# Designing a minibinder against NifQ

This site on NifQ, a nitrogen fixation protein from Rhodospirillales, poses a problem of mixed chemistry. Acidic residues, lysines and nonpolar side chains lie close together, so a binder has to cover greasy surface without stranding the charges beside it.

Target sequence: MPPPYGPDLSPCGADSLDTYLFGRILALAATAPARPLTAATGLTRAALERLLRRHLPDRLALLDAVPPDAGTGEDAPEEPDLRQLLLEHGATGAEEEVWLAAIVARRSLEPNHLWQDLGLASRADLNALFRRHFPALVRRNAGDMKWKKFFYRELCRREGMLICKSPNCEVCTDVHACFGQEDGPALLTGLWR

Starting binder: MKASRIEEDDDGDILLAVAITDKDGRRRKVYAAGTREQVIEFVEEYLERDDVPELREVLERLR

Predicted complex (target, then binder):
């Protein structure tokens, strides 16, 4: 029987995937000069400390620039609903899902593709994140729609509003607008280390 | 919480999120995605049915 994982899918086992993902996420989020890490991630200082101690204990110094009373910043209108959407589709109820729901909701407000704004190396990394932590969302996005667009369509459905129509991927006058590759450079240009 | 957010994605679509208080006094979220013209039309149609100031402000920003 073939192994389920190749060298390009994950650095190591399941714990190594989380360490890898959080390492890249926090590395990019920490580069934002205008915001403390709490605001960049949507996580409290206490949550960031727990995350770092569990997954990146050699990076605890990232908290040195975060004031003890720093807030998580003001929510955009969609953030509470995005967090709820993600948590409802979590794999196990693990604390990592709570942290990732906040992170994904906050980083979705940035202007690039979601994988880029999460500091990941590719859309494949983002799909690995969702398969591990939110597999029910992967099943709902079986058509592999661009993730931010998929989120807004799901939020439209959940609010009982009129179904968002355009570009109407079901009518598909331009299927590439909904399902094309998310090309572009990784935003982490310097290697973490 | 911010009252509204308007973003243009890399496909040229508008992504809209707005917190409103509807005519019944309920807090609601209004989400839309589409071309600028389609989002404008959606907001105009909503305002015909429920003239909320939050969407009036959004309409001015879209135009």
């Amino acid at each position: 029987m073939p192994p389920p994982y190749g060298p390009d899918l994950s650095p190591c086992g399941a714990d190594s995937l989380d360490t890898y993902l959080f390492g890249r996420i926090l590395a990019l989020a920490a580069t934002a000069p205008a915001r403390p890490l709490t605001a960049a991630t949507g996580l409290t200082r206490a949550a960031l400390e727990r995350l770092l101690r569990r997954h990146l204990p050699d990076r605890l110094a990232l908290l040195d620039a975060v004031p003890p009373d720093a807030g998580t910043g003001e929510d955009a209108p969609e953030e509470p609903d995005l967090r709820q959407l993600l948590l409802e589709h979590g794999a196990t109820g693990a604390e990592e899902e709570v942290w990732l729901a906040a992170i994904v909701a906050r980083r979705s407000l940035e202007p690039n593709h979601l994988w880029q704004d999460l500091g990941l190396a590719s859309r494949a990394d983002l799909n690995a994140l969702f398969r591990r932590h939110f597999p029910a969302l992967v099943r709902r996005n079986a058509g592999d729609m661009k993730w931010k667009k998929f989120f807004y369509r799901e939020l439209c459905r959940r609010e009982g509003m009129l179904i968002c129509k355009s570009p109407n991927c079901e009518v598909c006058t331009d299927v590439h607008a909904c399902f094309g590759q998310e090309d572009g450079p990784a935003l982490l240009t310097g290697l973490w280390r | 919480m911010k009252a509204s957010r308007i973003e243009e994605d890399d496909d040229g679509d508008i992504l809209l999120a707005v917190a409103i208080t509807d005519k019944d006094g309920r807090r609601r979220k209004v989400y839309a995605a589409g071309t600028r013209e389609q989002v404008i039309e959606f907001v105009e149609e909503y305002l015909e049915r429920d003239d909320v100031p939050e969407l009036r402000e959004v309409l001015e920003r879209l135009r």

The binder has 63 residues, so every residue named here with a higher number belongs to the target. Each mutant is compared with the parent, the best design so far. All structures and binding outcomes are computed estimates, and none has been measured.

## 1. K29->A

Predicted binding is weaker with K29->A. The lysine, on the binder's third strand, forms a salt bridge with target D81, lies against P77 and hydrogen-bonds to its backbone. Alanine scarcely reaches either residue, which probably explains the loss.

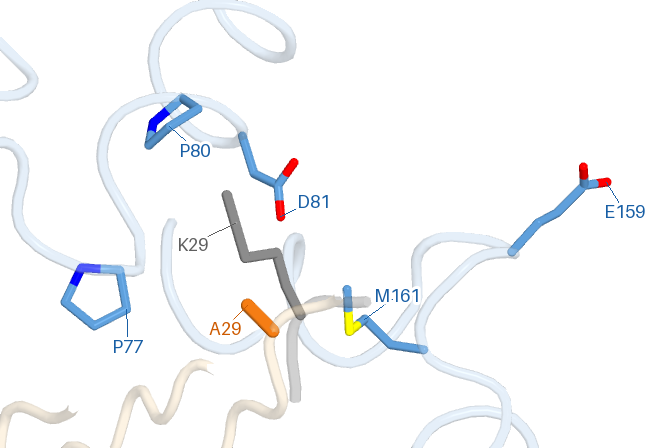
K29->A near target P77 and D81, with the old side chain gray, the new one orange and target residues blue. Each close-up shows one of several predicted models, with close polar atoms joined by dashes; the description keeps to bonds found in a majority of the models.

## 2. A3->V, A17->M, K29->M

Together, A3->V, A17->M and K29->M are expected to reduce affinity sharply. M29 still touches target P77 but cannot pair with D81, while M17, on the second strand, trades P77 for Y152. V3 stays marginal. The binder shifts and D11 loses its salt bridges, but no single substitution can be blamed.

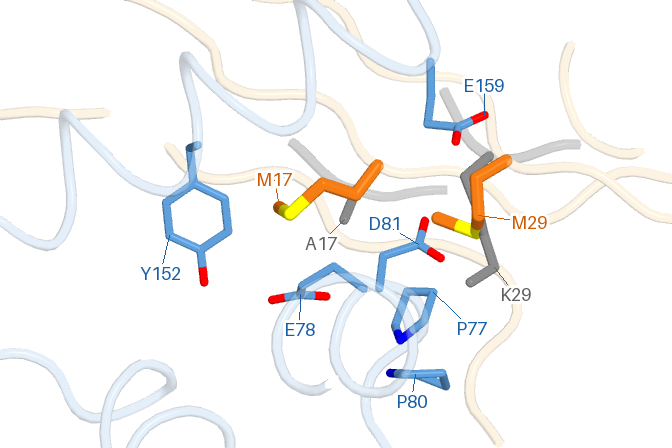
K29->M and A17->M near target P77, E78, D81 and Y152.

## 3. M1->N, V30->F, Y31->N

The combination of M1->N, V30->F and Y31->N is expected to hurt badly. The parent's Y31 lies against target E78, Y152 and L155, among others, and hydrogen-bonds to D81. Asparagine gives this up, making only a backbone bond to K165. N1 also sheds methionine's packing, and F30's new contact with I163 apparently cannot compensate.

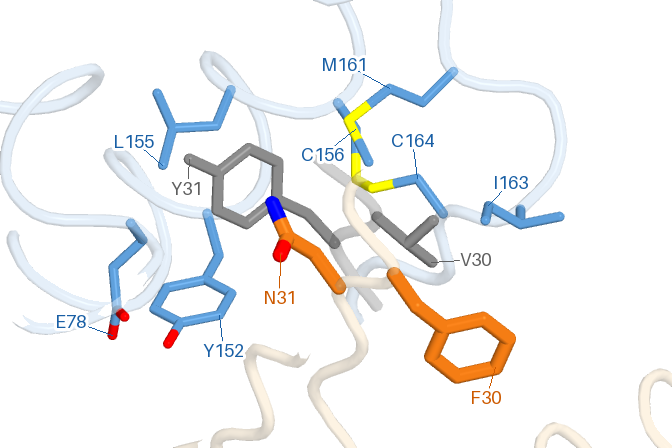
Y31->N and V30->F near target Y152, L155 and I163.

## 4. M1->Q, Y31->R, F42->Y

Predicted binding is much weaker with M1->Q, Y31->R and F42->Y. The mutant has no reliable placement on the target, so its contacts cannot be read. M1 and Y31 both pack against the target in the parent, whereas F42, in the binder's helix, has no consistent contact.

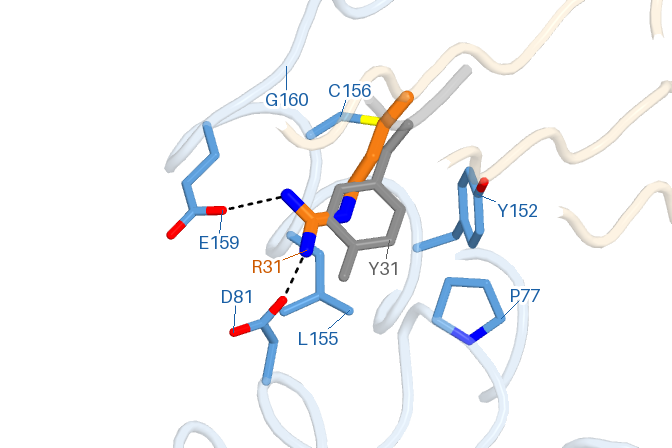
Y31->R near target D81, Y152 and L155.

## 5. S4->P, L15->Y, K29->R

S4->P, L15->Y and K29->R together are expected to reduce affinity. R29 keeps the salt bridge to target D81 but loses P77, hinting that charge is only part of the lysine's job. Y15 adds a hydrogen bond to K149. P4 makes no lasting contact, and nearby K2 loses its backbone bonds to E74 and D75.

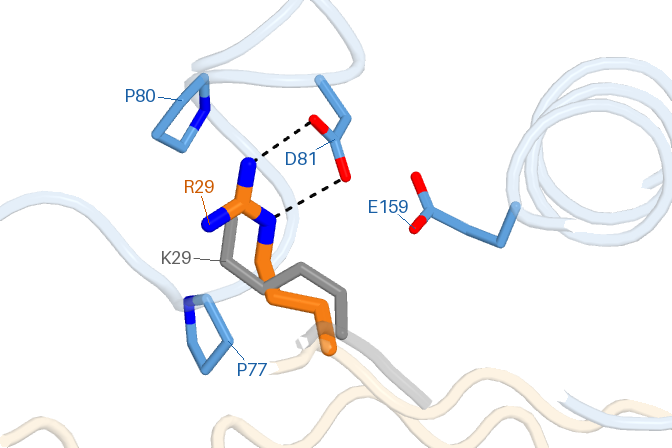
K29->R near target P77 and D81.

## 6. Y31->R

On its own, Y31->R is expected to reduce affinity severely. Again no dependable pose emerges, so this substitution would be enough to account for mutant 4. Arginine might seem suited to the target's nearby acids, but it probably cannot replace a flat ring against Y152 and L155.

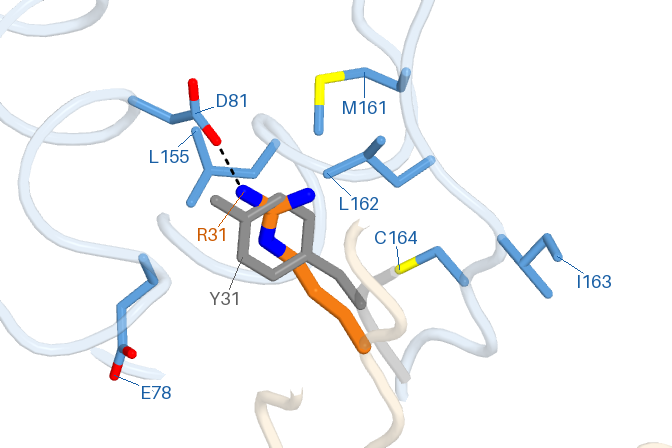
Y31->R near target E78, D81 and L155.

## 7. K2->R

With K2->R, predicted binding is stronger. This N-terminal residue keeps its backbone hydrogen bonds to target E74 and D75, and its packing extends from E74 to D75 and A76. The broader guanidinium group plausibly covers this acidic loop better. This mutant becomes the parent.

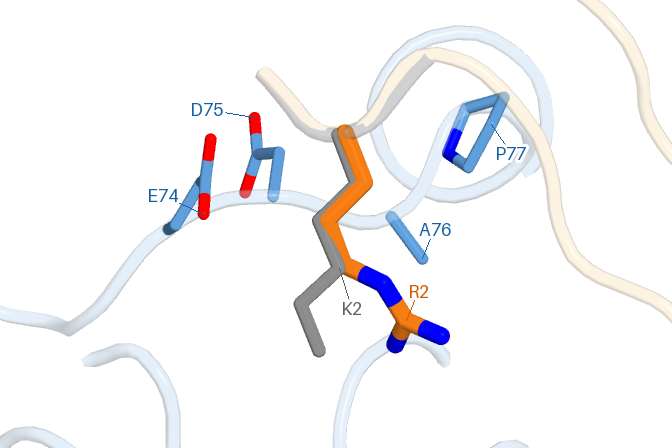
K2->R beside target E74, D75 and A76.

## 8. A17->Q

A17->Q is expected to hurt. Glutamine touches the same target residues as alanine, P77 and E78, but the binder shifts and R2 loses its hold on E74 and D75. Despite a new salt bridge from E7 to K148, the longer side chain seems to be a poor fit here.

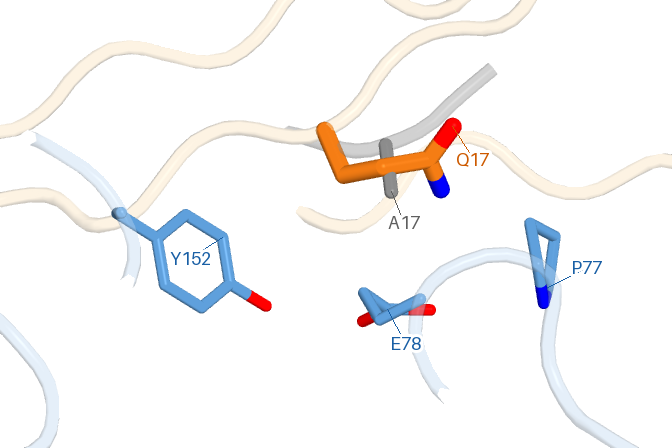
A17->Q near target P77, E78 and Y152.

## 9. D9->M, A17->T, A33->V

Predicted binding weakens with D9->M, A17->T and A33->V. M9 replaces a salt bridge to target K149 with simple packing. T17 adds a hydrogen bond to Y152, and V33 rests on that ring and bonds to the S166 backbone. The lost charge or the added bulk at 17 could outweigh these gains.

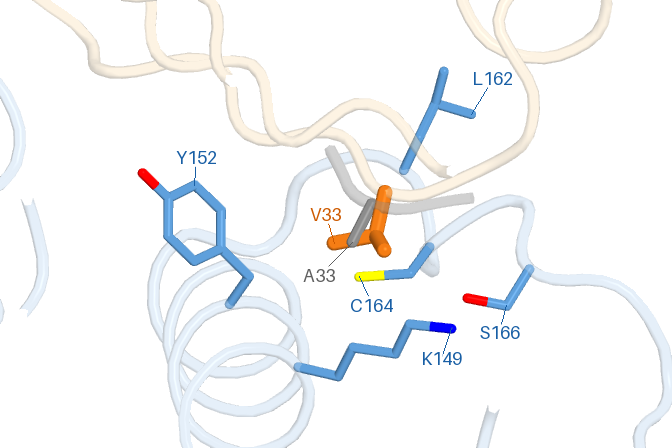
A33->V near target Y152 and S166.

## 10. R2->V, D9->Q, D11->Y

R2->V, D9->Q and D11->Y leave predicted binding about the same. The binder moves, and its N-terminus lets go of the target's E74 loop. Q9 and Y11 exchange salt bridges for contacts along E110 to H113, with Q9 also hydrogen-bonding to K148. Gains and losses appear to balance, and the parent stays.

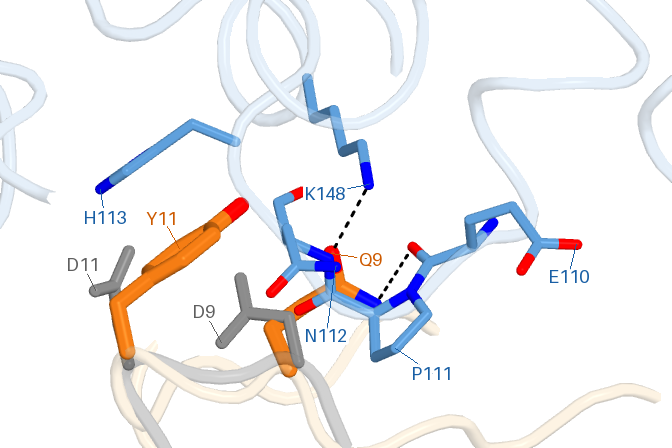
D11->Y and D9->Q near target P111, H113 and K148, with the old binder laid onto the new pose.

## 11. E7->F, D11->W, Q38->D

Little change in affinity is expected from E7->F, D11->W and Q38->D. F7 settles against target P111, and W11 gives up salt bridges with K146 and K149 to lie on H176 and A177. D38 largely withdraws from K165. The charge at 11 again looks replaceable, though nothing here is carried forward.

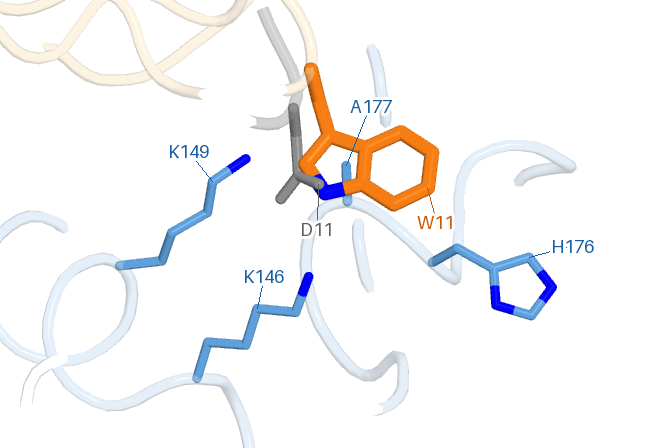
D11->W near target K146, K149, H176 and A177.

## 12. A3->S, T35->P, Y46->I

A3->S, T35->P and Y46->I are together expected to enhance affinity. In the binder's helix, position 46 switches from target M161 to I163, a natural nonpolar match for isoleucine. S3 only grazes P77, and P35 has no consistent contact, though it may stiffen its loop. The credit cannot be divided, and all three pass into the new parent.

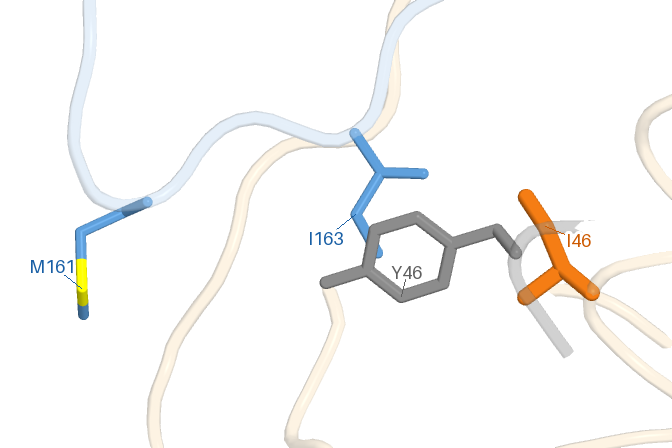
Y46->I near target M161 and I163.

## 13. R5->F

Predicted binding is far weaker with R5->F. On the binder's first strand, arginine lies against target E78 and L109 and forms a salt bridge with E78. Phenylalanine keeps that packing and adds Y152, but leaves the glutamate without this partner. The charge pairing therefore seems to matter more than extra nonpolar surface.

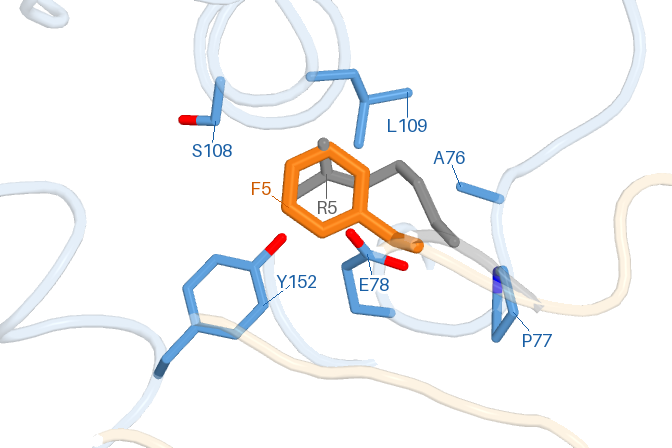
R5->F near target E78, L109 and Y152.

## 14. R28->Q, Y31->W, A32->S

R28->Q, Y31->W and A32->S are expected to hurt considerably. W31 keeps this parent's backbone pairing with target I163 and K165 and touches more residues, but loses the hydrogen bond to D81. Neighboring K29 loses its bond to P77, and Q28 drops M161, while S32 remains peripheral. The larger ring may crowd the site, although its effect is not isolated.

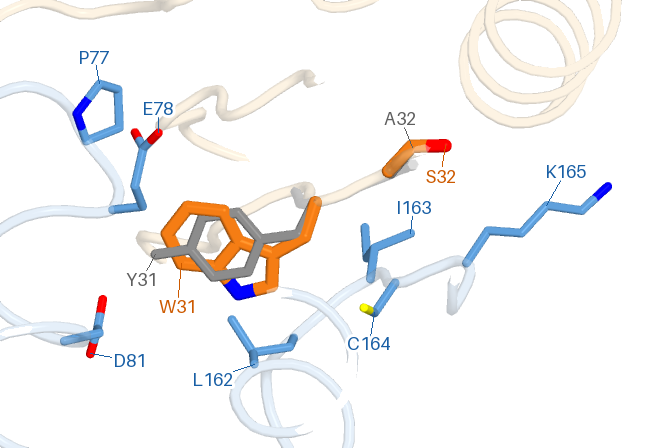
Y31->W and A32->S near target P77, D81, I163 and K165.

## 15. S3->G, L15->F, Y31->F

Predicted binding is essentially unchanged by S3->G, L15->F and Y31->F. F31 stays against target E78 and L155 but loses the D81 hydrogen bond and the backbone pairing. F15 spreads from Y152 onto K148 and K149, perhaps compensating, while G3 hardly touches the target. The tyrosine hydroxyl seems dispensable in this setting, but the parent is retained.

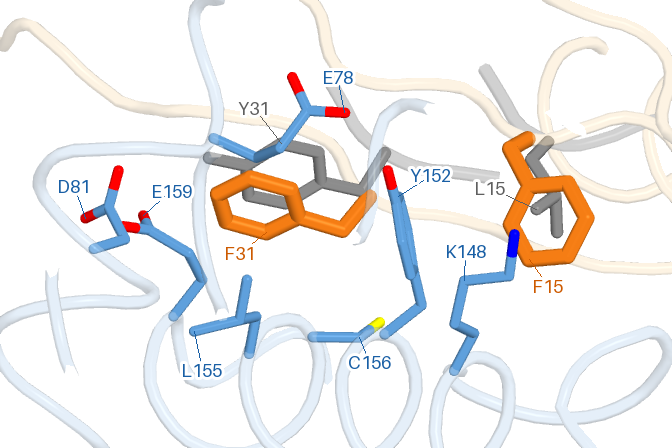
Y31->F and L15->F near target D81, K148, Y152 and L155.

## 16. A17->L, R28->L, Y31->F

A17->L, R28->L and Y31->F are expected to reduce affinity greatly. L28 loses arginine's contacts with target M161 and I163. L17 still meets P77 and E78, but the binder's N-terminus loosens, as it does with glutamine there. Since F31 is tolerated in mutant 15, suspicion falls on the two leucines.

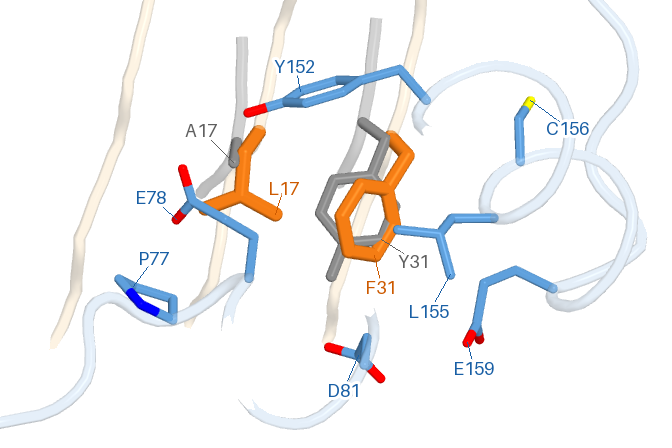
Y31->F and A17->L near target P77, E78 and Y152.

## 17. K29->T

With K29->T, predicted binding falls steeply. Threonine touches target P77 but loses the hydrogen bond to it, the D81 salt bridge and the backbone pairing with M161 and I163. Binder A33 also loses its backbone bond to K165. The long lysine may help hold the whole strand in place.

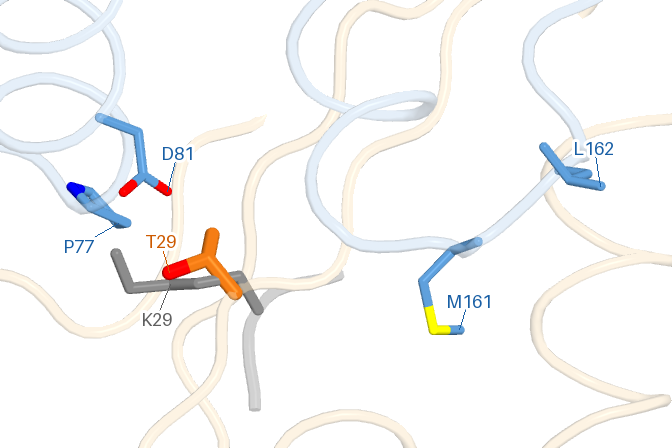
K29->T near target P77, D81, M161 and L162.

## 18. A33->I

A33->I is expected to make little difference. Isoleucine keeps the contact with target Y152 and the backbone bond to K165, and exchanges P167 for K149 and S166. There seems to be room for a larger side chain but no reward, so the parent stands.

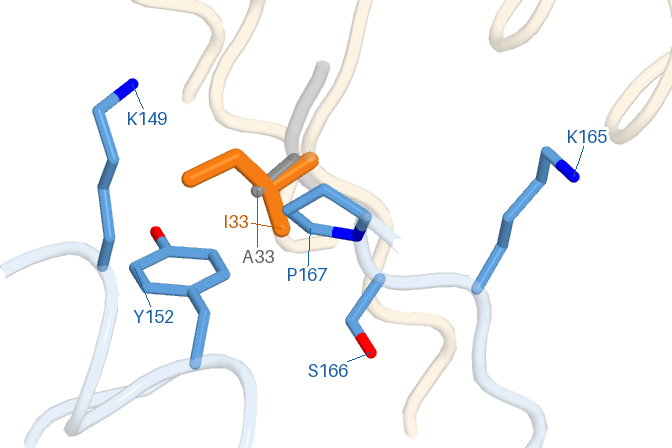
A33->I near target K149, Y152 and S166.

## What this target wants

The best design carries K2->R, A3->S, T35->P and Y46->I. Its predicted binding is stronger than the starting binder's, and its interface is modelled with confidence.

Final binder: MRSSRIEEDDDGDILLAVAITDKDGRRRKVYAAGPREQVIEFVEEILERDDVPELREVLERLR

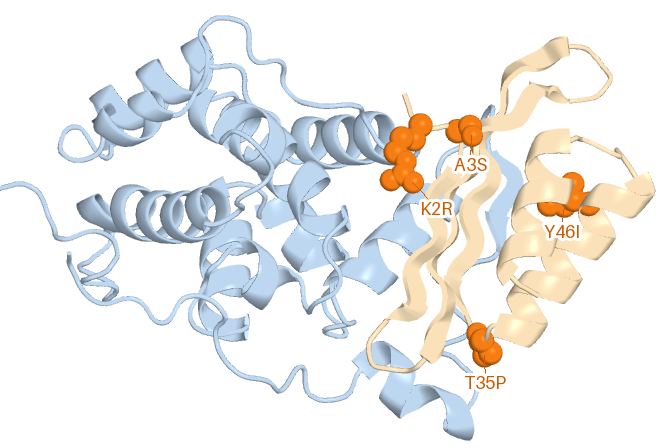
The final complex, with the target pale blue, the binder pale orange and side chains that differ from the start as orange spheres.

The predictions favor a binder whose third strand pairs with the target backbone from M161 to K165. That strand needs lysine at 29, reaching target D81 and P77, and a tyrosine-sized ring at 31, against E78 and L155. Arginine is favored at binder position 5 to pair with E78, and it outperforms lysine at position 2 along the E74 loop. Binder F42 and I46 provide nonpolar cover for target I163, though the benefit of I46 is seen only alongside S3 and P35.

Binder position 17 is best kept small, since every mutant that enlarges it has weaker predicted binding. The computed results also argue against shortening K29, putting arginine at 31 or trading the charge at 5 for a ring. Positions 9, 11 and 33 look more forgiving, but new contacts there bring no predicted gain in these mutants.